User: Here are the two sequences.

The target, an excisionase-family DNA binding domain-containing protein from Selenomonas ruminantium: MKVEKNILTVAEAACILSCSPHVIYRLIHSNALGAFKDAEGRPWRIPESCIKDYVASRMSNATSLK

The starting antibody Fv: VH: EVQLQQSGGELAKPGASVKMSCKSSGYTFTEDIMHWAKQAAGAGLEWIGYIIPDIDYDAYNAAFKGKATLAADKSSSTAYMAAAALTSEDSAVYYCAREEGDSEYYWGQGTTLTVSS VL: DVLMTQAPLTLPVSLGDQASISCRSSQALDSRFIGGDLEWYLQKPGQSPALLIYKVSNRASGVPDRFSGSGSGTDFTLKISRVEAEDLGVYYCFQSGSDVLTFGGGTKLEIK

Where do they meet?

Expert: Mainly on a helical stretch of the target bearing Pro21, His22, Tyr25 and Arg26, with further contacts at Lys37, Trp44 and the helical Arg58. Every structure and outcome here is computed, not measured. H: and L: mark the binder's heavy and light chains, each numbered sequentially, and unprefixed residues are the target's. Each variant is compared with the parent, the best design so far.

User: Does changing H:tyrosine 57 to valine, H:glutamate 99 to histidine, L:arginine 32 to leucine and L:lysine 55 to histidine cost any predicted binding?

Expert: Yes, predicted binding is lost. In the parent, H:Glu99 in CDR-H3 hydrogen-bonds to His22 and forms a salt bridge with Arg26, H:Tyr57 rests on Pro21, L:Arg32 meets Leu65 and L:Lys55 grazes Ser30. The variant has no reliable pose, but losing the acid beside Arg26 is a plausible cause.

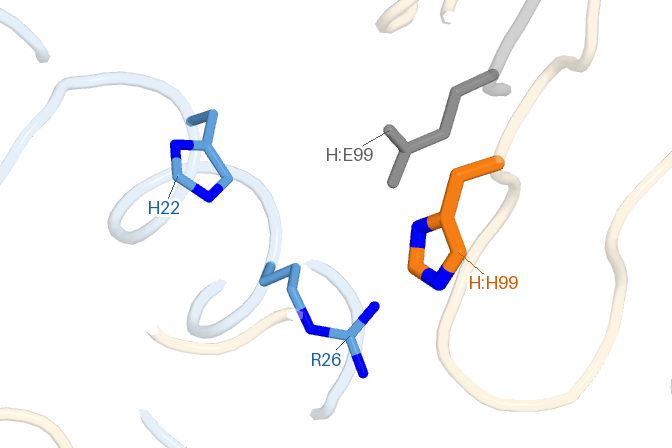
H:glutamate 99 to histidine near His22 and Arg26, with the old side chain gray, the new one orange and target residues blue. Throughout, dashed lines are the polar contacts of just the one model drawn; the text goes by what most predictions agree on, which may be fewer bonds.

User: Which way do L:arginine 32 to phenylalanine, L:phenylalanine 33 to aspartate and L:isoleucine 34 to tyrosine push binding?

Expert: Nowhere much, by prediction. In CDR-L1, L:Tyr34 covers Val23, Arg26 and Leu27 as isoleucine does, so that patch seems to accept a ring. The packing on Leu65 and Arg58 fades, and L:Glu39 loses its salt bridge to Arg26. The parent stays.

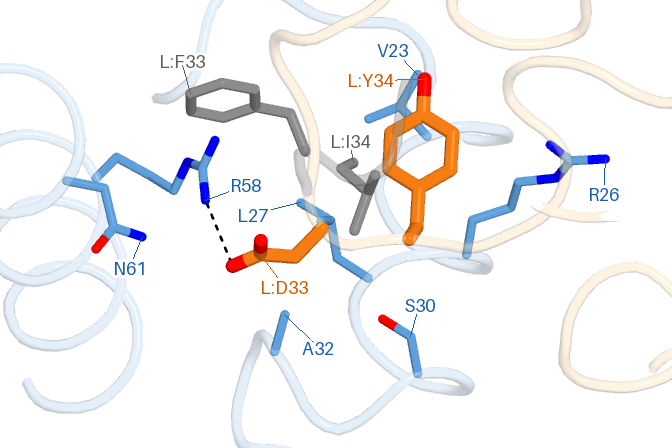
L:isoleucine 34 to tyrosine and L:phenylalanine 33 to aspartate, with Val23, Arg26, Leu27 and Arg58.

User: I'm curious whether H:threonine 28 to asparagine holds the target more firmly.

Expert: No, about as firmly in the prediction. This CDR-H1 position trades a glancing contact with Glu40 for one with Gly41, so it probably contributes little.

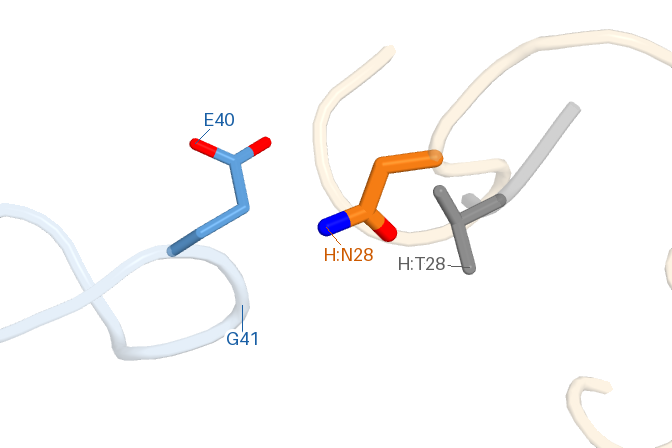
H:threonine 28 to asparagine beside Glu40 and Gly41.

User: Is there a cost to H:aspartate 102 to tyrosine, H:serine 103 to glycine, L:isoleucine 34 to phenylalanine and L:aspartate 99 to asparagine?

Expert: No cost; predicted binding holds. The parent's H:Asp102 and H:Ser103 only skim the target, while L:Ile34 packs against it and L:Asp99 hydrogen-bonds to Ser20. The variant's placement is uncertain, so I can't say which contacts survive.

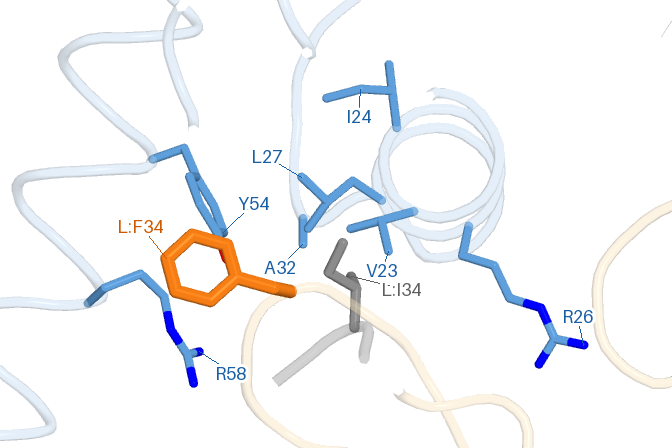
L:isoleucine 34 to phenylalanine, overlaid on the parent's pose near Val23, Arg26 and Leu27.

User: In which direction does L:phenylalanine 33 to tyrosine move binding?

Expert: It is predicted to stay put. L:Phe33 lies against Arg58, and tyrosine keeps the ring while adding a hydroxyl, though no dependable pose shows where it goes.

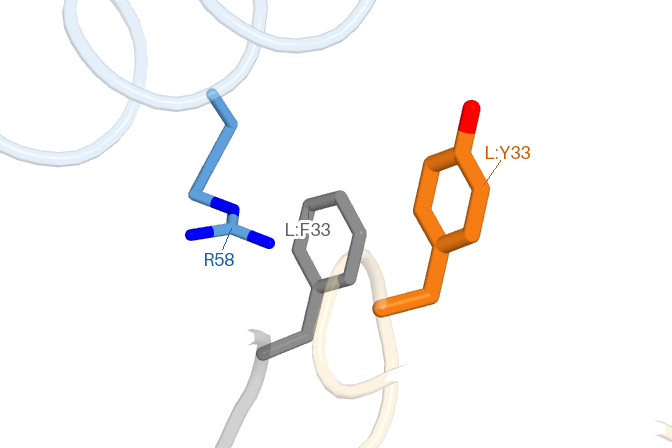
L:phenylalanine 33 to tyrosine, overlaid on the parent's pose beside Arg58.

User: Does H:glutamate 99 to serine give a firmer hold?

Expert: No, a weaker one is predicted. The new pose is unresolved, but serine is short and neutral, so it cannot replace the salt bridge to Arg26 and probably misses His22. This lone substitution suggests the glutamate matters in its own right.

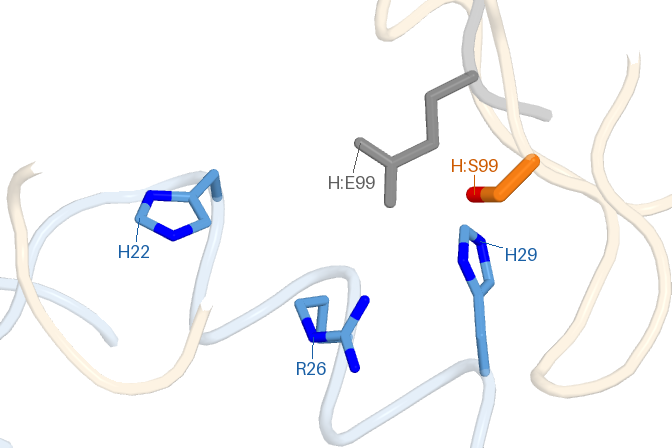
H:glutamate 99 to serine, with His22, Arg26 and His29.

User: Do H:glutamate 31 to aspartate, H:aspartate 54 to glutamate and L:phenylalanine 33 to leucine cost anything?

Expert: No, the variant gains predicted binding and becomes the parent. H:Asp31 keeps the salt bridge to Lys37 and packs against Tyr25 instead of Trp44. In CDR-H2, where aspartate only brushes Tyr25, the longer H:Glu54 reaches Pro43. L:Leu33 touches Tyr54 and Arg58 lightly. The acids may fit better at these lengths, but no substitution can take sole credit.

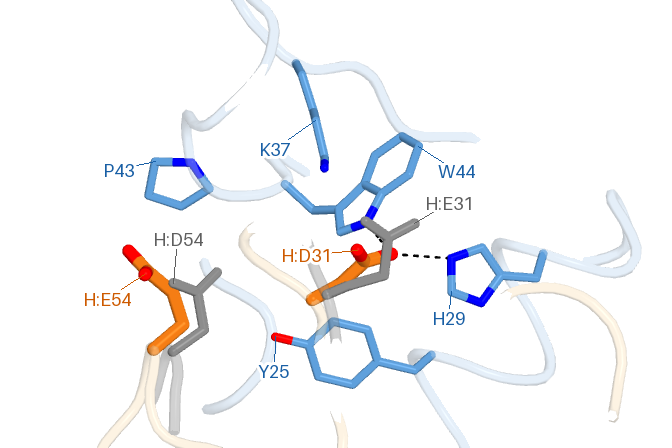
H:glutamate 31 to aspartate and H:aspartate 54 to glutamate, with Tyr25, Lys37, Pro43 and Trp44.

User: Where does H:tyrosine 50 to asparagine take binding?

Expert: The prediction stays about level, so the parent is kept. A ring packed against His22 gives way to a hydrogen bond with it, apparently an even trade. Elsewhere, H:Asp31 picks up Trp44 and L:Ile34 slips off Arg26.

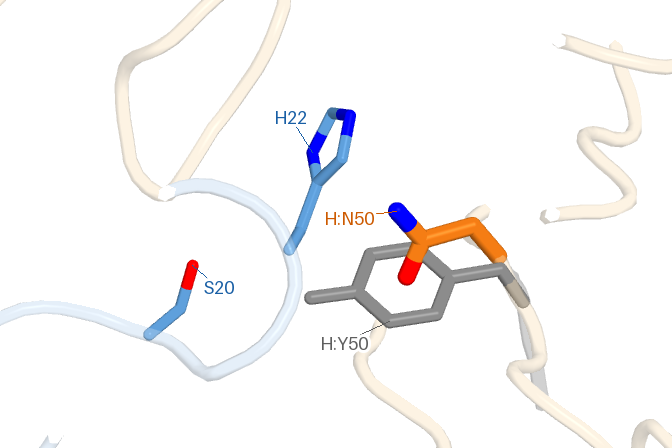
H:tyrosine 50 to asparagine beside Ser20 and His22.

User: Is the target held more firmly with H:isoleucine 55 to phenylalanine, H:serine 103 to arginine, L:isoleucine 34 to proline and L:aspartate 99 to glycine?

Expert: No, less firmly by prediction, and without a trustworthy pose. In the parent, H:Ile55 packs against Pro21, L:Ile34 against Arg26 and Leu27, and L:Asp99 grazes Ser20. Proline may distort CDR-L1, and H:Arg103 may repel nearby Arg26.

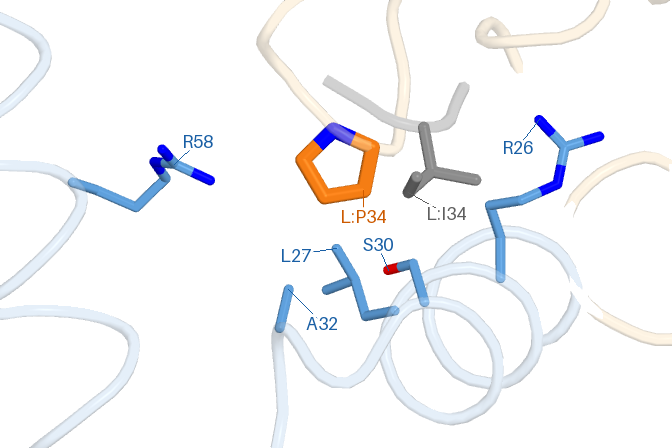
L:isoleucine 34 to proline, with Arg26, Leu27 and Arg58.

User: Is any binding lost with H:tyrosine 50 to asparagine, H:aspartate 102 to lysine and H:serine 103 to lysine?

Expert: Yes, a loss is predicted. H:Asn50 is tolerated alone, which points to the lysines. They replace residues that skim His29 and Arg26, so charge repulsion is plausible, though the complex is too uncertain to show it.

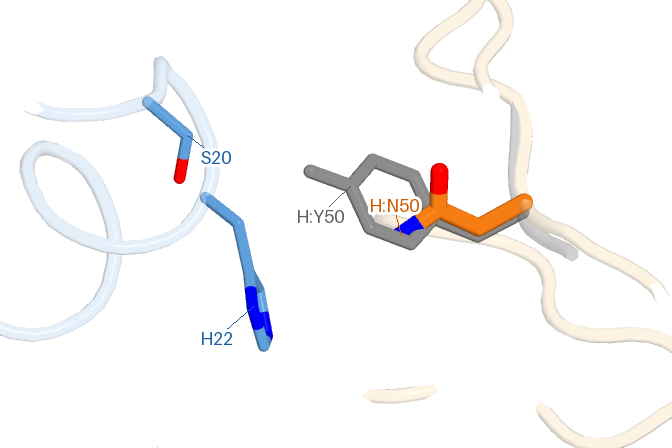
H:tyrosine 50 to asparagine, overlaid on the parent's pose near Ser20 and His22.

User: Which way does binding go with H:aspartate 102 to glutamate, H:tyrosine 105 to isoleucine, L:glycine 35 to aspartate and L:serine 96 to alanine?

Expert: Sharply upward in the prediction, making this the parent. H:Glu102 packs against Arg26, where aspartate only grazes His29, and L:Asp35 forms a salt bridge with Arg58 from a previously idle position. H:Ile105, like the tyrosine, just brushes Arg26, while L:Ala96 gives up serine's hydrogen bond to it. H:Ile55 also gains Val10, the H:Glu100 backbone bonds to His29, and L:Ile34 leaves Arg26. Acids meeting both arginines may explain the gain, but the substitutions arrive together.

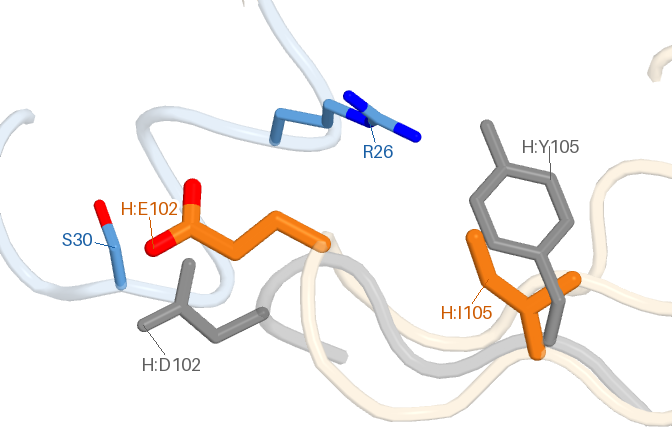
H:aspartate 102 to glutamate and H:tyrosine 105 to isoleucine near Arg26 and Ser30, with the old binder overlaid on the new pose.

User: I wonder whether H:glutamate 54 to aspartate, L:leucine 33 to phenylalanine and L:aspartate 35 to glycine make the hold firmer.

Expert: No, these reversions loosen the predicted hold. In the current parent, H:Glu54 hydrogen-bonds to Tyr25, pairs with Lys37 and packs against Pro43; the shorter aspartate hardly reaches. L:Gly35 forfeits the Arg58 salt bridge. L:Phe33 packs against Leu17 and Tyr54 but lacks the backbone hydrogen bonds L:Leu33 makes to Tyr54 and Arg58. Any of these losses could contribute.

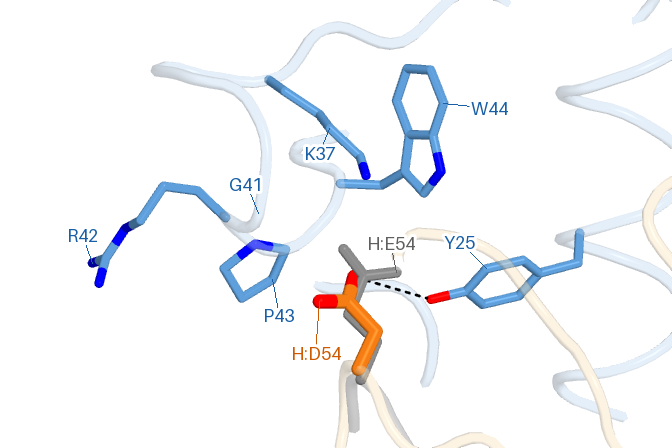
H:glutamate 54 to aspartate, with Tyr25, Lys37 and Pro43.

User: Do H:glutamate 100 to proline, L:leucine 33 to phenylalanine and L:serine 98 to threonine carry a cost?

Expert: Yes, a large predicted one. H:Pro100 loses the backbone hydrogen bond to His29, perhaps because proline has no amide hydrogen and constrains the loop. L:Phe33 packs against Arg58 and Asn61, again without the backbone bonds, and L:Thr98 shifts a faint contact from Ser20 to His22 and Val23. H:Asp31 loses Tyr25 and Trp44, and H:Ile55 loses Val10. New contacts at Ser20 and Ser30 apparently don't compensate.

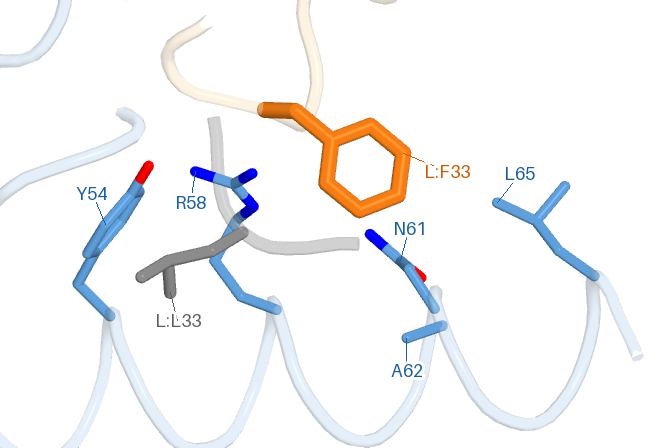
L:leucine 33 to phenylalanine near Tyr54, Arg58 and Asn61, with the old binder overlaid on the new pose.

User: In which direction does H:glutamate 102 to threonine push binding?

Expert: Downward, by prediction. Glutamate lies against Arg26, whereas the shorter, neutral threonine only grazes it and His29. H:Glu99 also loses its packing on Arg26, H:Ile55 leaves Val10, and L:Arg32 loses a backbone bond to Arg58. In this parent, glutamate's reach and charge seem to steady the wider interface.

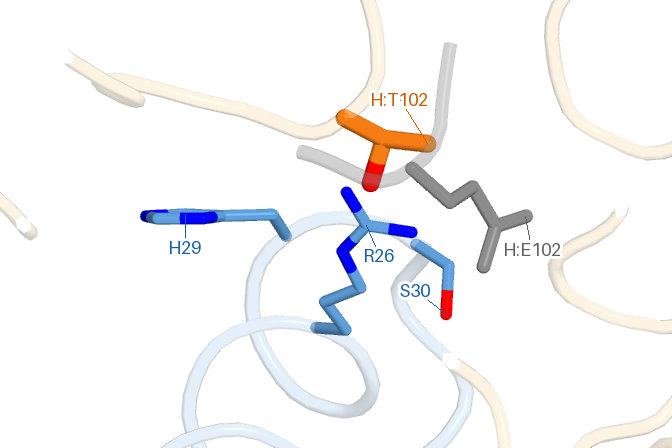
H:glutamate 102 to threonine, with Arg26, His29 and Ser30.

User: Do H:tyrosine 27 to leucine, L:leucine 33 to threonine and L:leucine 101 to glutamate grip the target more firmly?

Expert: No, far less firmly in the prediction. L:Thr33 bonds to Arg26 through the backbone in place of Tyr54 and Arg58, and L:Arg32 ends up near the like-charged Arg58. L:Glu101 gains a hydrogen bond to His22, but heavy-chain packing on Val10, Tyr25 and Arg26 is lost. Neither H:Tyr27 nor H:Leu27 has a steady contact. A displaced CDR-L1 may be part of the cause.

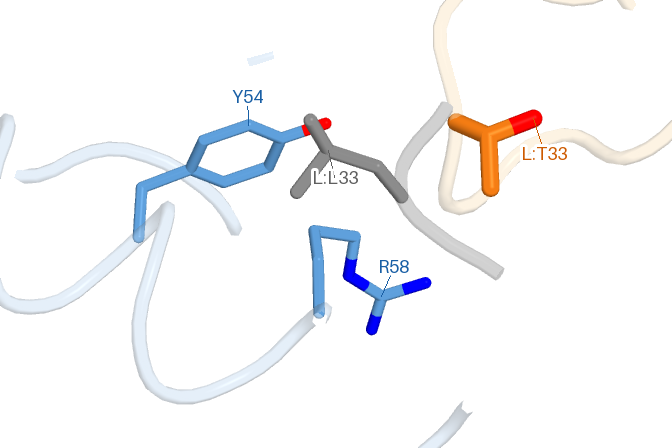
L:leucine 33 to threonine near Tyr54 and Arg58, with the old binder overlaid on the new pose.

User: Does H:glutamate 99 to aspartate cost binding?

Expert: Yes, predicted binding drops. Aspartate keeps the Arg26 salt bridge but neither hydrogen-bonds to His22 nor packs against it, and a new bond from H:Thr30 to Lys37 doesn't make up the difference. Charge alone seems insufficient: glutamate's extra methylene lets it serve both residues.

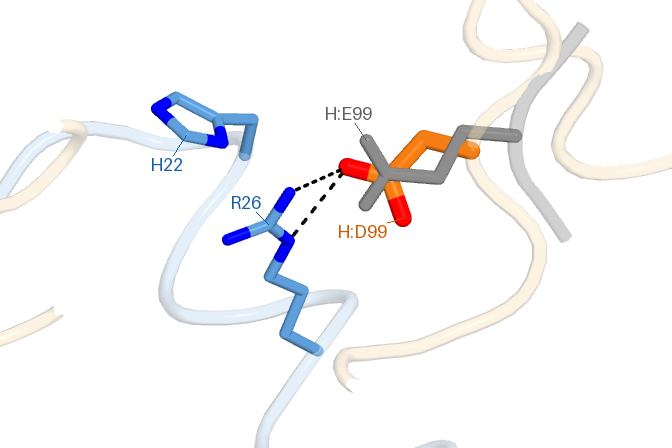
H:glutamate 99 to aspartate beside His22 and Arg26.

User: Where do H:isoleucine 52 to valine, H:glutamate 54 to tyrosine and L:glutamate 39 to tyrosine send binding?

Expert: Steeply downward in the prediction, with no settled pose. The parent's H:Ile52 packs against Pro21 and Tyr25, H:Glu54 pairs with Lys37, and L:Glu39 with Arg26. Swapping those acids for bulky neutral rings while trimming the hydrophobic contact probably removes too much support.

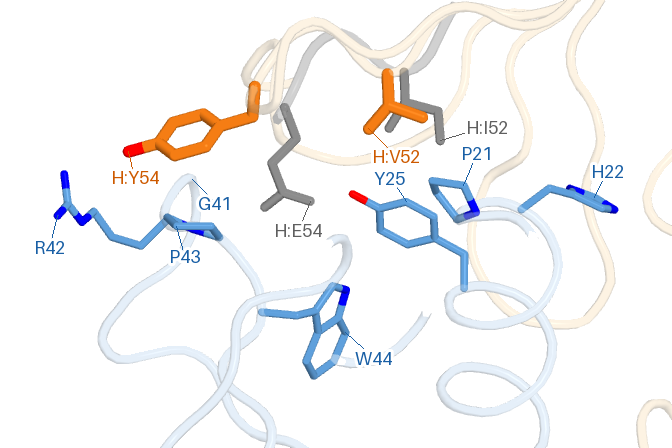
H:glutamate 54 to tyrosine and H:isoleucine 52 to valine, with Pro21, Tyr25 and Pro43.

User: I'm curious whether L:aspartate 30 to glutamate leaves the target more firmly bound.

Expert: Yes, more firmly by prediction, and the substitution is kept. Neither residue touches the target steadily from this CDR-L1 position. L:Ala96 gains a backbone hydrogen bond to His22, but the contacts don't explain how that or the improvement arises.

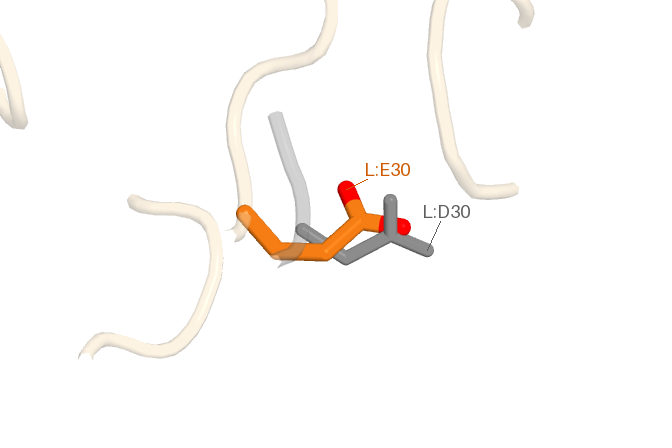
L:aspartate 30 to glutamate, with no target residue close enough to draw.

User: Which design is best overall?

Expert: That last variant, predicted to bind far better than the start, with a moderately confident interface. It carries H:Asp31, H:Glu54, H:Glu102, H:Ile105, L:Glu30, L:Leu33, L:Asp35 and L:Ala96.

Its sequence: VH: EVQLQQSGGELAKPGASVKMSCKSSGYTFTDDIMHWAKQAAGAGLEWIGYIIPEIDYDAYNAAFKGKATLAADKSSSTAYMAAAALTSEDSAVYYCAREEGESEIYWGQGTTLTVSS VL: DVLMTQAPLTLPVSLGDQASISCRSSQALESRLIDGDLEWYLQKPGQSPALLIYKVSNRASGVPDRFSGSGSGTDFTLKISRVEAEDLGVYYCFQAGSDVLTFGGGTKLEIK

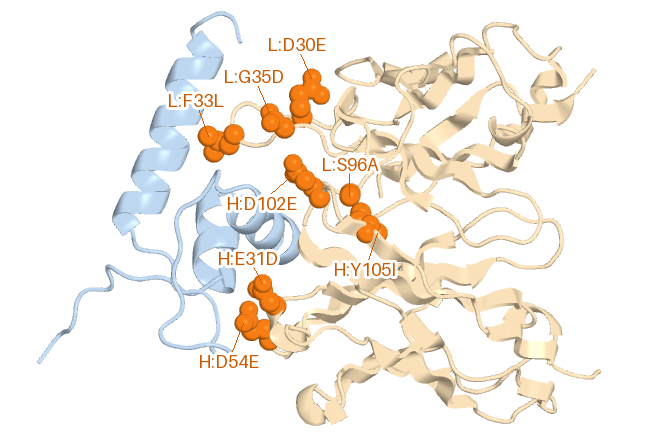
The whole final complex, with the target pale blue, the binder pale orange and side chains that differ from the start as orange spheres.

User: What does this target want from a binder?

Expert: The predictions favor acids long enough to reach its basic residues. Around Arg26 sit H:Glu99, H:Glu102, L:Asp37 and L:Glu39. The first two have the clearest support from single substitutions, with H:Glu99 also engaging His22. Lys37 takes H:Asp31 and H:Glu54, and Arg58 takes L:Asp35 and backbone hydrogen bonds from CDR-L1 around L:Leu33, though the evidence for these comes from combined substitutions.

Nonpolar side chains fill out the modelled interface: H:Ile33, H:Ile52 and H:Tyr57 over Pro21, His22 and Tyr25, H:Ile55 on Val10, and L:Ile34 on Cys19 and Val23. Against His22, H:Tyr50 and H:Asn50 appear about equal.

The predictions argue against shortening or neutralizing H:Glu99, or giving up H:Glu102 for threonine. Less certainly, they disfavor positive charge in CDR-H3 near Arg26, proline in the contacting loops, and replacing L:Leu33 or the salt-bridging acids once those contacts are in place.